The target is a bacterial DUF4383 domain-containing protein.

Target sequence (its residues carry no prefix): MLRRLGYFYGGAFITGGVLGFVPGVTVDDMFLGIFMVNPLHSAMHAASGVIFLLASTLGAGAARLWFQIFGAVYAALAAMGFWVGNGMILNCITNNWNDSWGHAGLALSMLVIGFATAKPAALARA

Starting antibody Fv (heavy chain H: and light chain L:, each numbered sequentially): VH: EVQLVESGGGLVQPGGSLRLSCAASGFDPNFPRYHWVRQAPGKGLEWVARIYAGYGSFRYADSVKGRFTISADTSKNTAYLQMNSLRAEDTAVYYCSRSTHDEPFRIDVWGQGTLVTVSS VL: DIQMTQSPSSLSASVGDRVTITCRASQDIDDLLAWYQQKPGKAPKLLIYSADSLESGVPSRFSGSRSGTDFTLTISSLQPEDFATYYCQQSFQDSKTFGQGTKVEIK

This is the structural model for those sequences.
């Protein structure tokens, strides 16, 4: 289950990241006419996807860990995105309101996957 | 109300340089796209360049690539067009226009234009 | 670059006439086309964006439509203040090319 979801998220993030560089899909820095992207924004999505693929090949434990990590990272991006609104997160990542909601949705889904399937033993053994 | 005012036009010899300014009021300084559009006497409109202020994203028409440089100073709500190696065919009224972050394809505000004449 | 071919180059019409101006793109541009009005000595004024969306403050007698790569600006009942030159512009490519313009003269 977790490894399959990791491969799916990996593929989806890579696809979205790569399409951010494709003329016609991204017109005047608007991805699909909805999301603002810049090269760093698109590259970060692609890199997230590569990490999901690598984690899934290592095993379900690694996949779970990276769902938790990216869940937290994208939640932070969403929070910063809602603070900034239309503008730049950390002066380097483009954001609009649609990006912020997209990041929030991704963060929620990845946190649910990472923690709803986590054994309590990971927290108790530490 | 949002307004754009161009300045810096004038008479210049071929091969010369000129810098146009476009001062904006009422904009969100993080988000506007500034466009330069020119119109030769008695001719139609020709898009020249665009900058997405705050992100450093810019584009040029092929006719001006390598000779013109668009820039913006978001702290002053001002866009610039540095025109080098000017030719007679660059003679035109230069308009500044803008679109917002969320509506990049809706170019709704235009300046009055500034005349550039390139003649020996 | 995408070529925008406008027709007619000029036309004469009477107040109250229905006027139609067309613009053809050399390739598919989705609905990323705008229409502008320009009066002599004045800056262009946006009329229609995204092929058929009327700009705020523009009279409802102006409308836009799309059929494939063919775009139409229609003035349902020409008024004296509509005497102007009209341009289309595509925004699909980075190079935002204009049509050559259509001059509307009132008889």

All structures and binding changes described here are computational predictions, not observations.

The first step, H:D102E in CDR-H3, is predicted to be neutral. Glutamate keeps the hydrogen bond that aspartate makes to target N86, suggesting that either acid can reach this partner. H:Y55 also gains a bond to the N95 backbone, with no evident benefit. The starting design remains the reference, the best design so far, on which each swap is made.

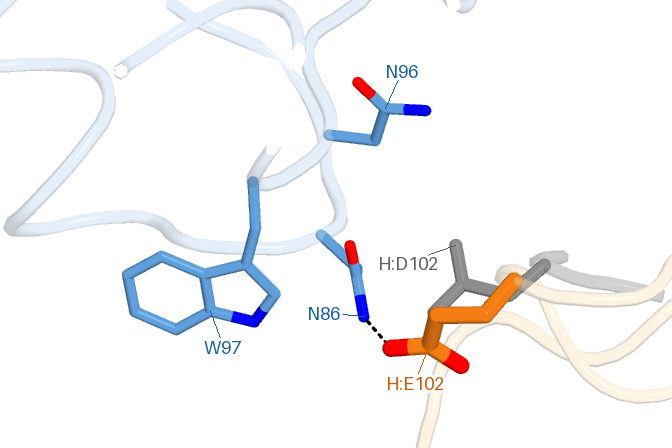
H:D102E near target N86, N96 and W97, with the old side chain gray, the new one orange and the target's residues blue. Here and below, any dashes link polar atoms that lie close in one sampled model; only those that persist from model to model count as bonds in the text.

H:Y55F, in CDR-H2, is predicted to be harmless. Phenylalanine rests against M88 and T94 just as tyrosine does, so the hydroxyl appears dispensable at this stage. With nothing gained, tyrosine stays.

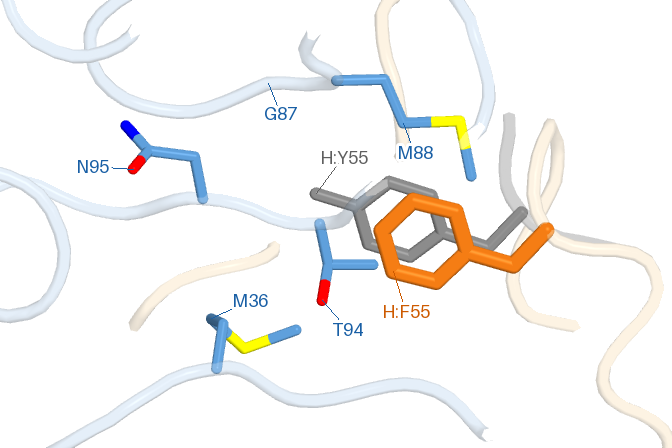
H:Y55F with target M36, G87, M88, T94 and N95.

With H:Y55N, predicted affinity is lower. The model cannot place this variant reliably, so its contacts are unknown. Since phenylalanine is tolerated, a likely explanation is that M88 and T94 need a broad ring against them, which a small polar amide cannot supply.

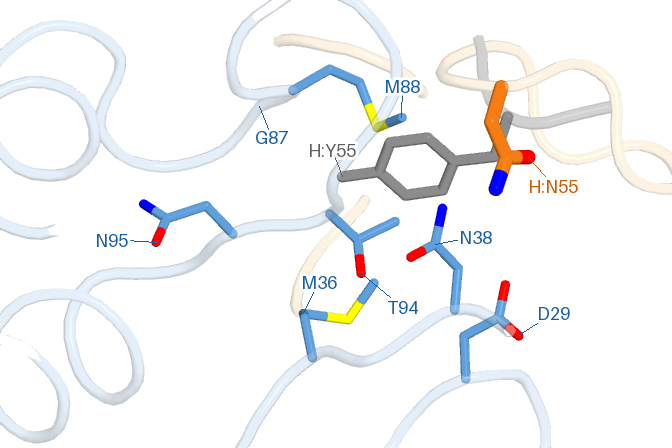
H:Y55N with target D29, M36, N38, G87, M88, T94 and N95.

L:K96N, in CDR-L3, is predicted to be deleterious. The lysine only grazes D28, and the asparagine variant has no dependable binding geometry. Charges act beyond direct contact, so removing a positive one near this aspartate may be the cost.

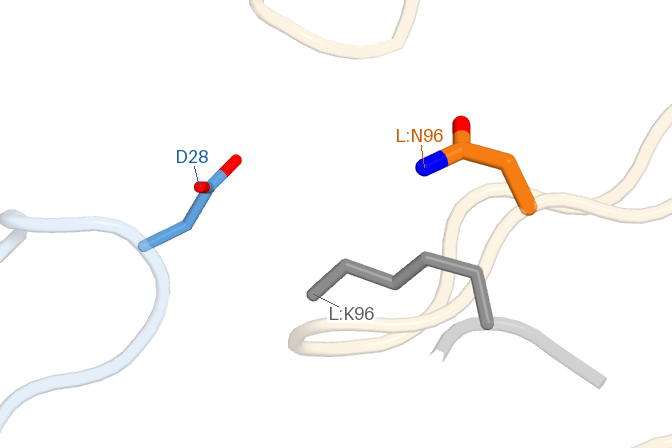
L:K96N beside target D28.

H:R33H, in CDR-H1, is predicted to be harmful. Arginine holds D28 by both a salt bridge and a hydrogen bond to its backbone. The variant's placement is uncertain, but histidine is shorter and mostly uncharged, and probably cannot do both jobs.

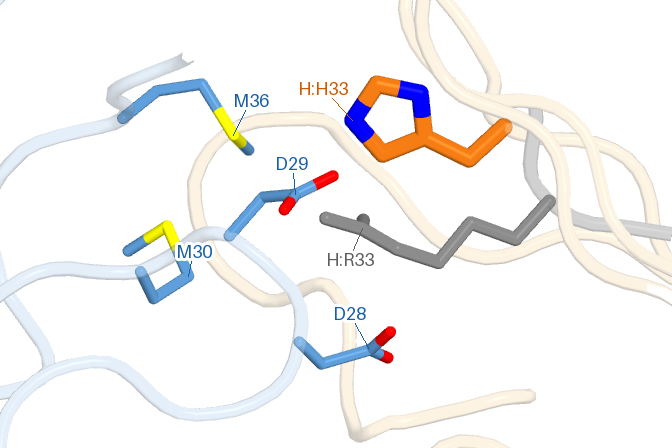
H:R33H with target D28, D29, M30 and M36.

The modelled interface improves with H:D102Y. In place of aspartate's bond to N86, tyrosine lays its ring against M30 and hydrogen-bonds to N98. Elsewhere, H:H101 gains a bond to N96 and H:Y55 one to the N95 backbone, while H:P104 leaves M30 and H:F105 leaves V27 and D28. Because the longer acid made no difference here, the benefit plausibly comes from pairing a nonpolar surface with a polar tip. This design becomes the reference.

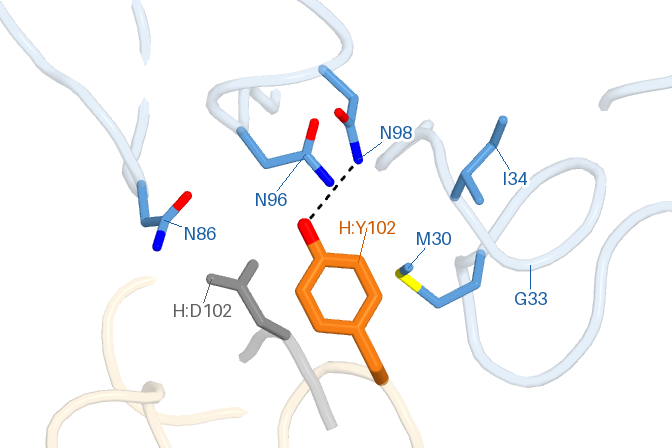
H:D102Y with target M30, G33, I34, N86, N96 and N98.

Predicted affinity is much lower with H:G54R. This CDR-H2 glycine lies at the edge of contact with G87 and M88, and no trustworthy arrangement emerges for the arginine variant. A large side chain may crowd the site, or the loop may need a backbone shape that glycine adopts most easily.

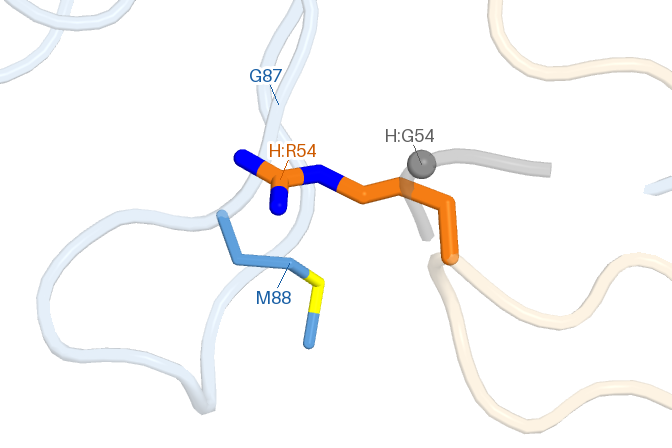
H:G54R beside target G87 and M88.

H:F31R, in CDR-H1, is predicted to be strongly deleterious. Phenylalanine lies against N86, whereas the new contacts cannot be established. A flexible, charged side chain may be a poor substitute for the flat ring, either against the target or in supporting its own loop.

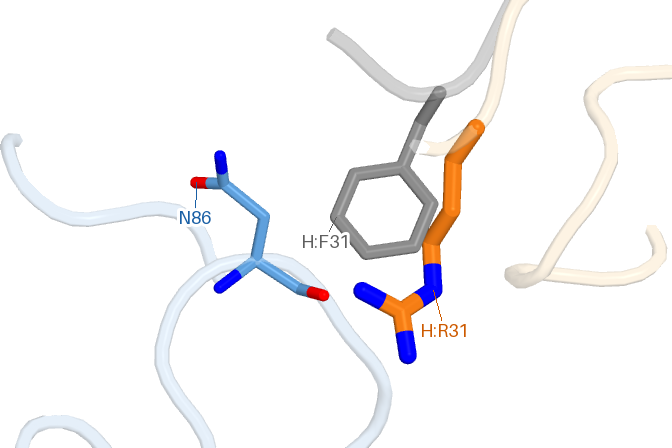
H:F31R beside target N86, with the variant laid onto the earlier design's pose.

H:G56Q is predicted to be beneficial. This CDR-H2 glycine has no lasting contact with the target, but glutamine reaches N91 and forms a hydrogen bond, as two amides readily can. That bond seems to outweigh the loss of packing between H:Y55 and M88. The swap joins H:D102Y in the reference.

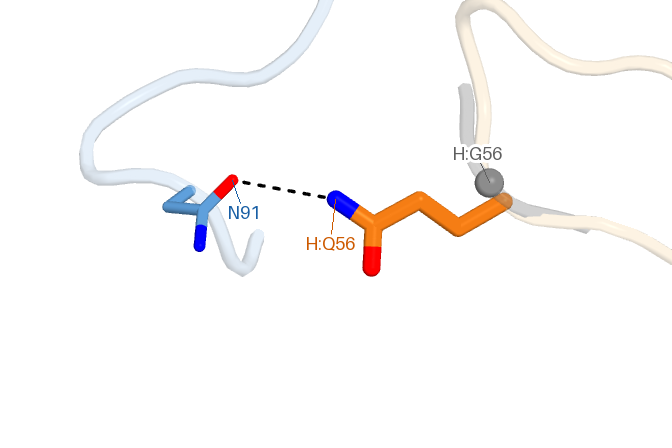
H:G56Q beside target N91.

The next step combines H:Y34I+L:F92Y, and predicted affinity is higher. In CDR-L3, tyrosine keeps phenylalanine's packing against P23 and G24 and adds a hydrogen bond to the P23 backbone. The CDR-H1 position makes no consistent target contact with either side chain, though it could influence loop shape. H:Y55 also regains M88 and packs against N95. The added bond is an appealing explanation, but neither swap is tested alone, so the credit cannot be assigned. Both enter the reference.

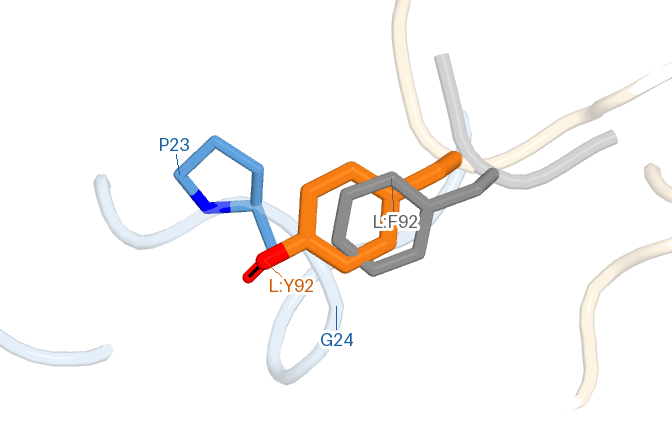
L:F92Y with target P23 and G24.

The modelled interface deteriorates sharply with H:R33Y+H:G54R. H:Y33 keeps a bond to the D28 backbone but cannot form the salt bridge, and H:R54 bonds to the N86 backbone. Around them, H:R50 gains a salt bridge to D29 and H:Y55 a bond to N86, but H:Y52 loses M36, and H:Y55 loses both M88 and its bond to the G87 backbone. The lost charge and the disturbed CDR-H2 packing could both contribute, and this step cannot separate them. The reference is unchanged.

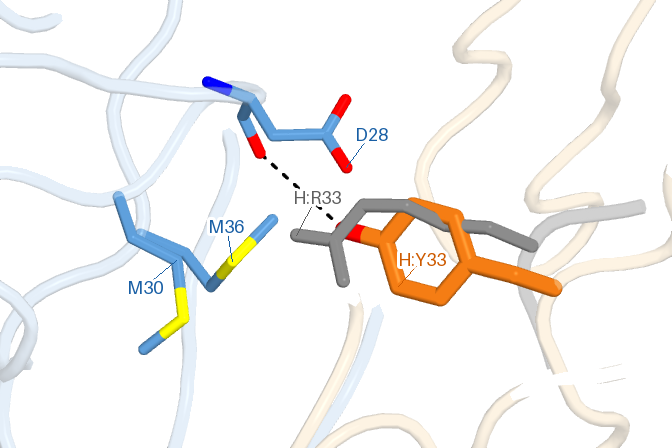
H:R33Y with target D28, M30 and M36.

H:S99Q, in CDR-H3, is predicted to be very harmful. Serine makes no regular target contact, and glutamine adds a hydrogen bond to D28. However, H:R33 and H:R50 both lose their salt bridges to D28, with H:R50 pairing with D29 instead. H:Y55 also loses its bond to the G87 backbone. Glutamine appears to displace better partners, trading two charge pairs at D28 for one neutral bond.

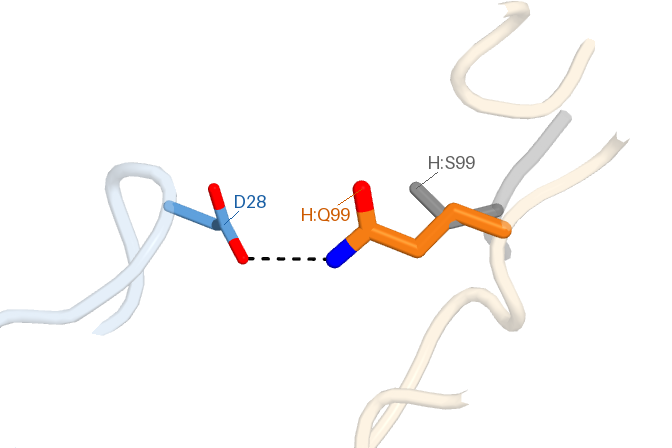
H:S99Q beside target D28.

Predicted affinity is about the same with L:K96R. Arginine turns lysine's marginal contact with D28 into a salt bridge, perhaps adding little because two arginines already engage that residue. Taken with the asparagine result, this suggests that positive charge matters here more than direct contact. The reference keeps lysine.

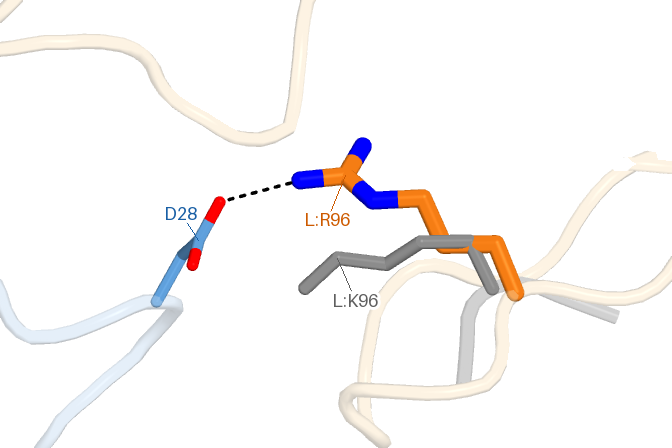
L:K96R beside target D28.

H:Y52H+H:G54R, both in CDR-H2, is predicted to be highly deleterious. Histidine preserves tyrosine's contact with M36, and arginine again bonds to the N86 backbone, so the contacts do not explain the loss. H:G54R is the likelier cause, given its effect alone on an earlier reference, but the role of H:Y52H remains unknown.

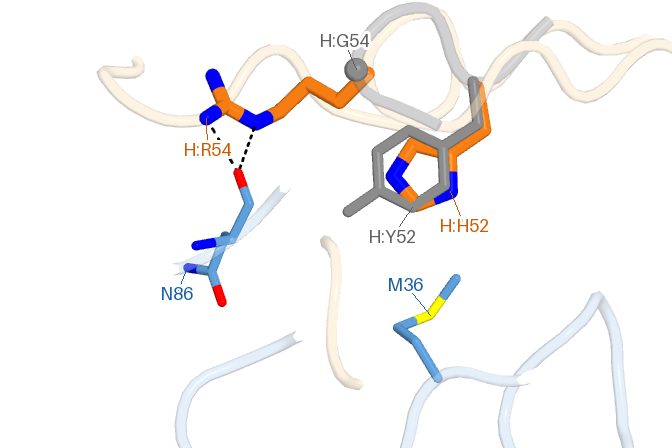
H:Y52H+H:G54R with target M36 and N86.

With H:R33Y alone, predicted affinity is far lower. Arginine's double hold on D28 is removed, and the model settles on no reliable structure. This swap therefore needs no help from H:G54R to do damage. Histidine and tyrosine both fall short here, which points to a need for arginine's charge and reach.

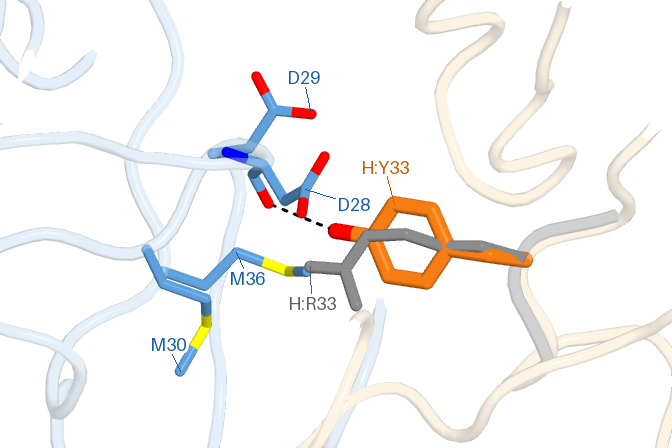
H:R33Y with target D28, D29, M30 and M36.

The best design carries H:Y34I+H:G56Q+H:D102Y+L:F92Y. It is predicted to bind far better than the starting antibody, and its interface is modelled with confidence.

Its sequence: VH: EVQLVESGGGLVQPGGSLRLSCAASGFDPNFPRIHWVRQAPGKGLEWVARIYAGYQSFRYADSVKGRFTISADTSKNTAYLQMNSLRAEDTAVYYCSRSTHYEPFRIDVWGQGTLVTVSS VL: DIQMTQSPSSLSASVGDRVTITCRASQDIDDLLAWYQQKPGKAPKLLIYSADSLESGVPSRFSGSRSGTDFTLTISSLQPEDFATYYCQQSYQDSKTFGQGTKVEIK

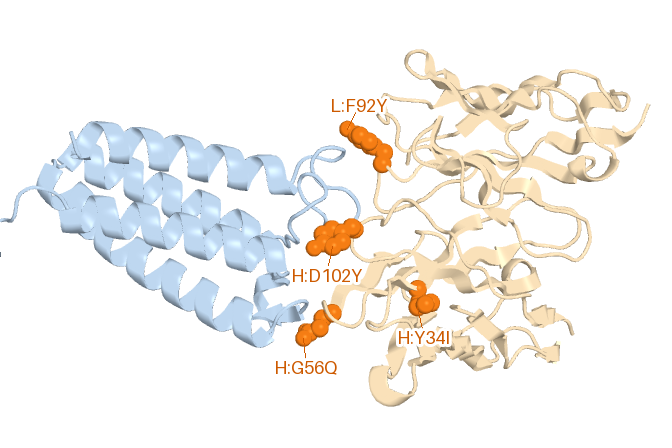
The whole final complex, with the target pale blue, the binder pale orange and side chains that differ from the start as orange spheres.

For this target, the predictions favor positive charge around the acidic loop residues D28 and D29. H:R33 and H:R50 form salt bridges with D28, and a nearby lysine or arginine suits L:96. D29 is met by H:R59 and H:S57. L:D94 leaves a like charge close to D28, but its effect is untested.

Around this charged center, the predictions favor aromatic rings, often with a polar tip. H:F31 is worth keeping, and H:55 prefers a ring against M88 and T94, where tyrosine also bonds to the G87 and N95 backbones. H:Y52 and H:H101 cover M36, while H:Y102 packs against M30 and I34 and bonds to N98. Glutamine at H:56 supplies a partner for N91. L:Y92 fits against P23 and G24, although its predicted benefit is seen only together with H:Y34I.

The predictions argue against replacing H:R33, removing the charge at L:96, putting a small polar residue at H:55 or introducing arginine at H:31. They also favor leaving H:G54 and H:S99 small, since larger side chains there are predicted to weaken binding even when they form a new hydrogen bond.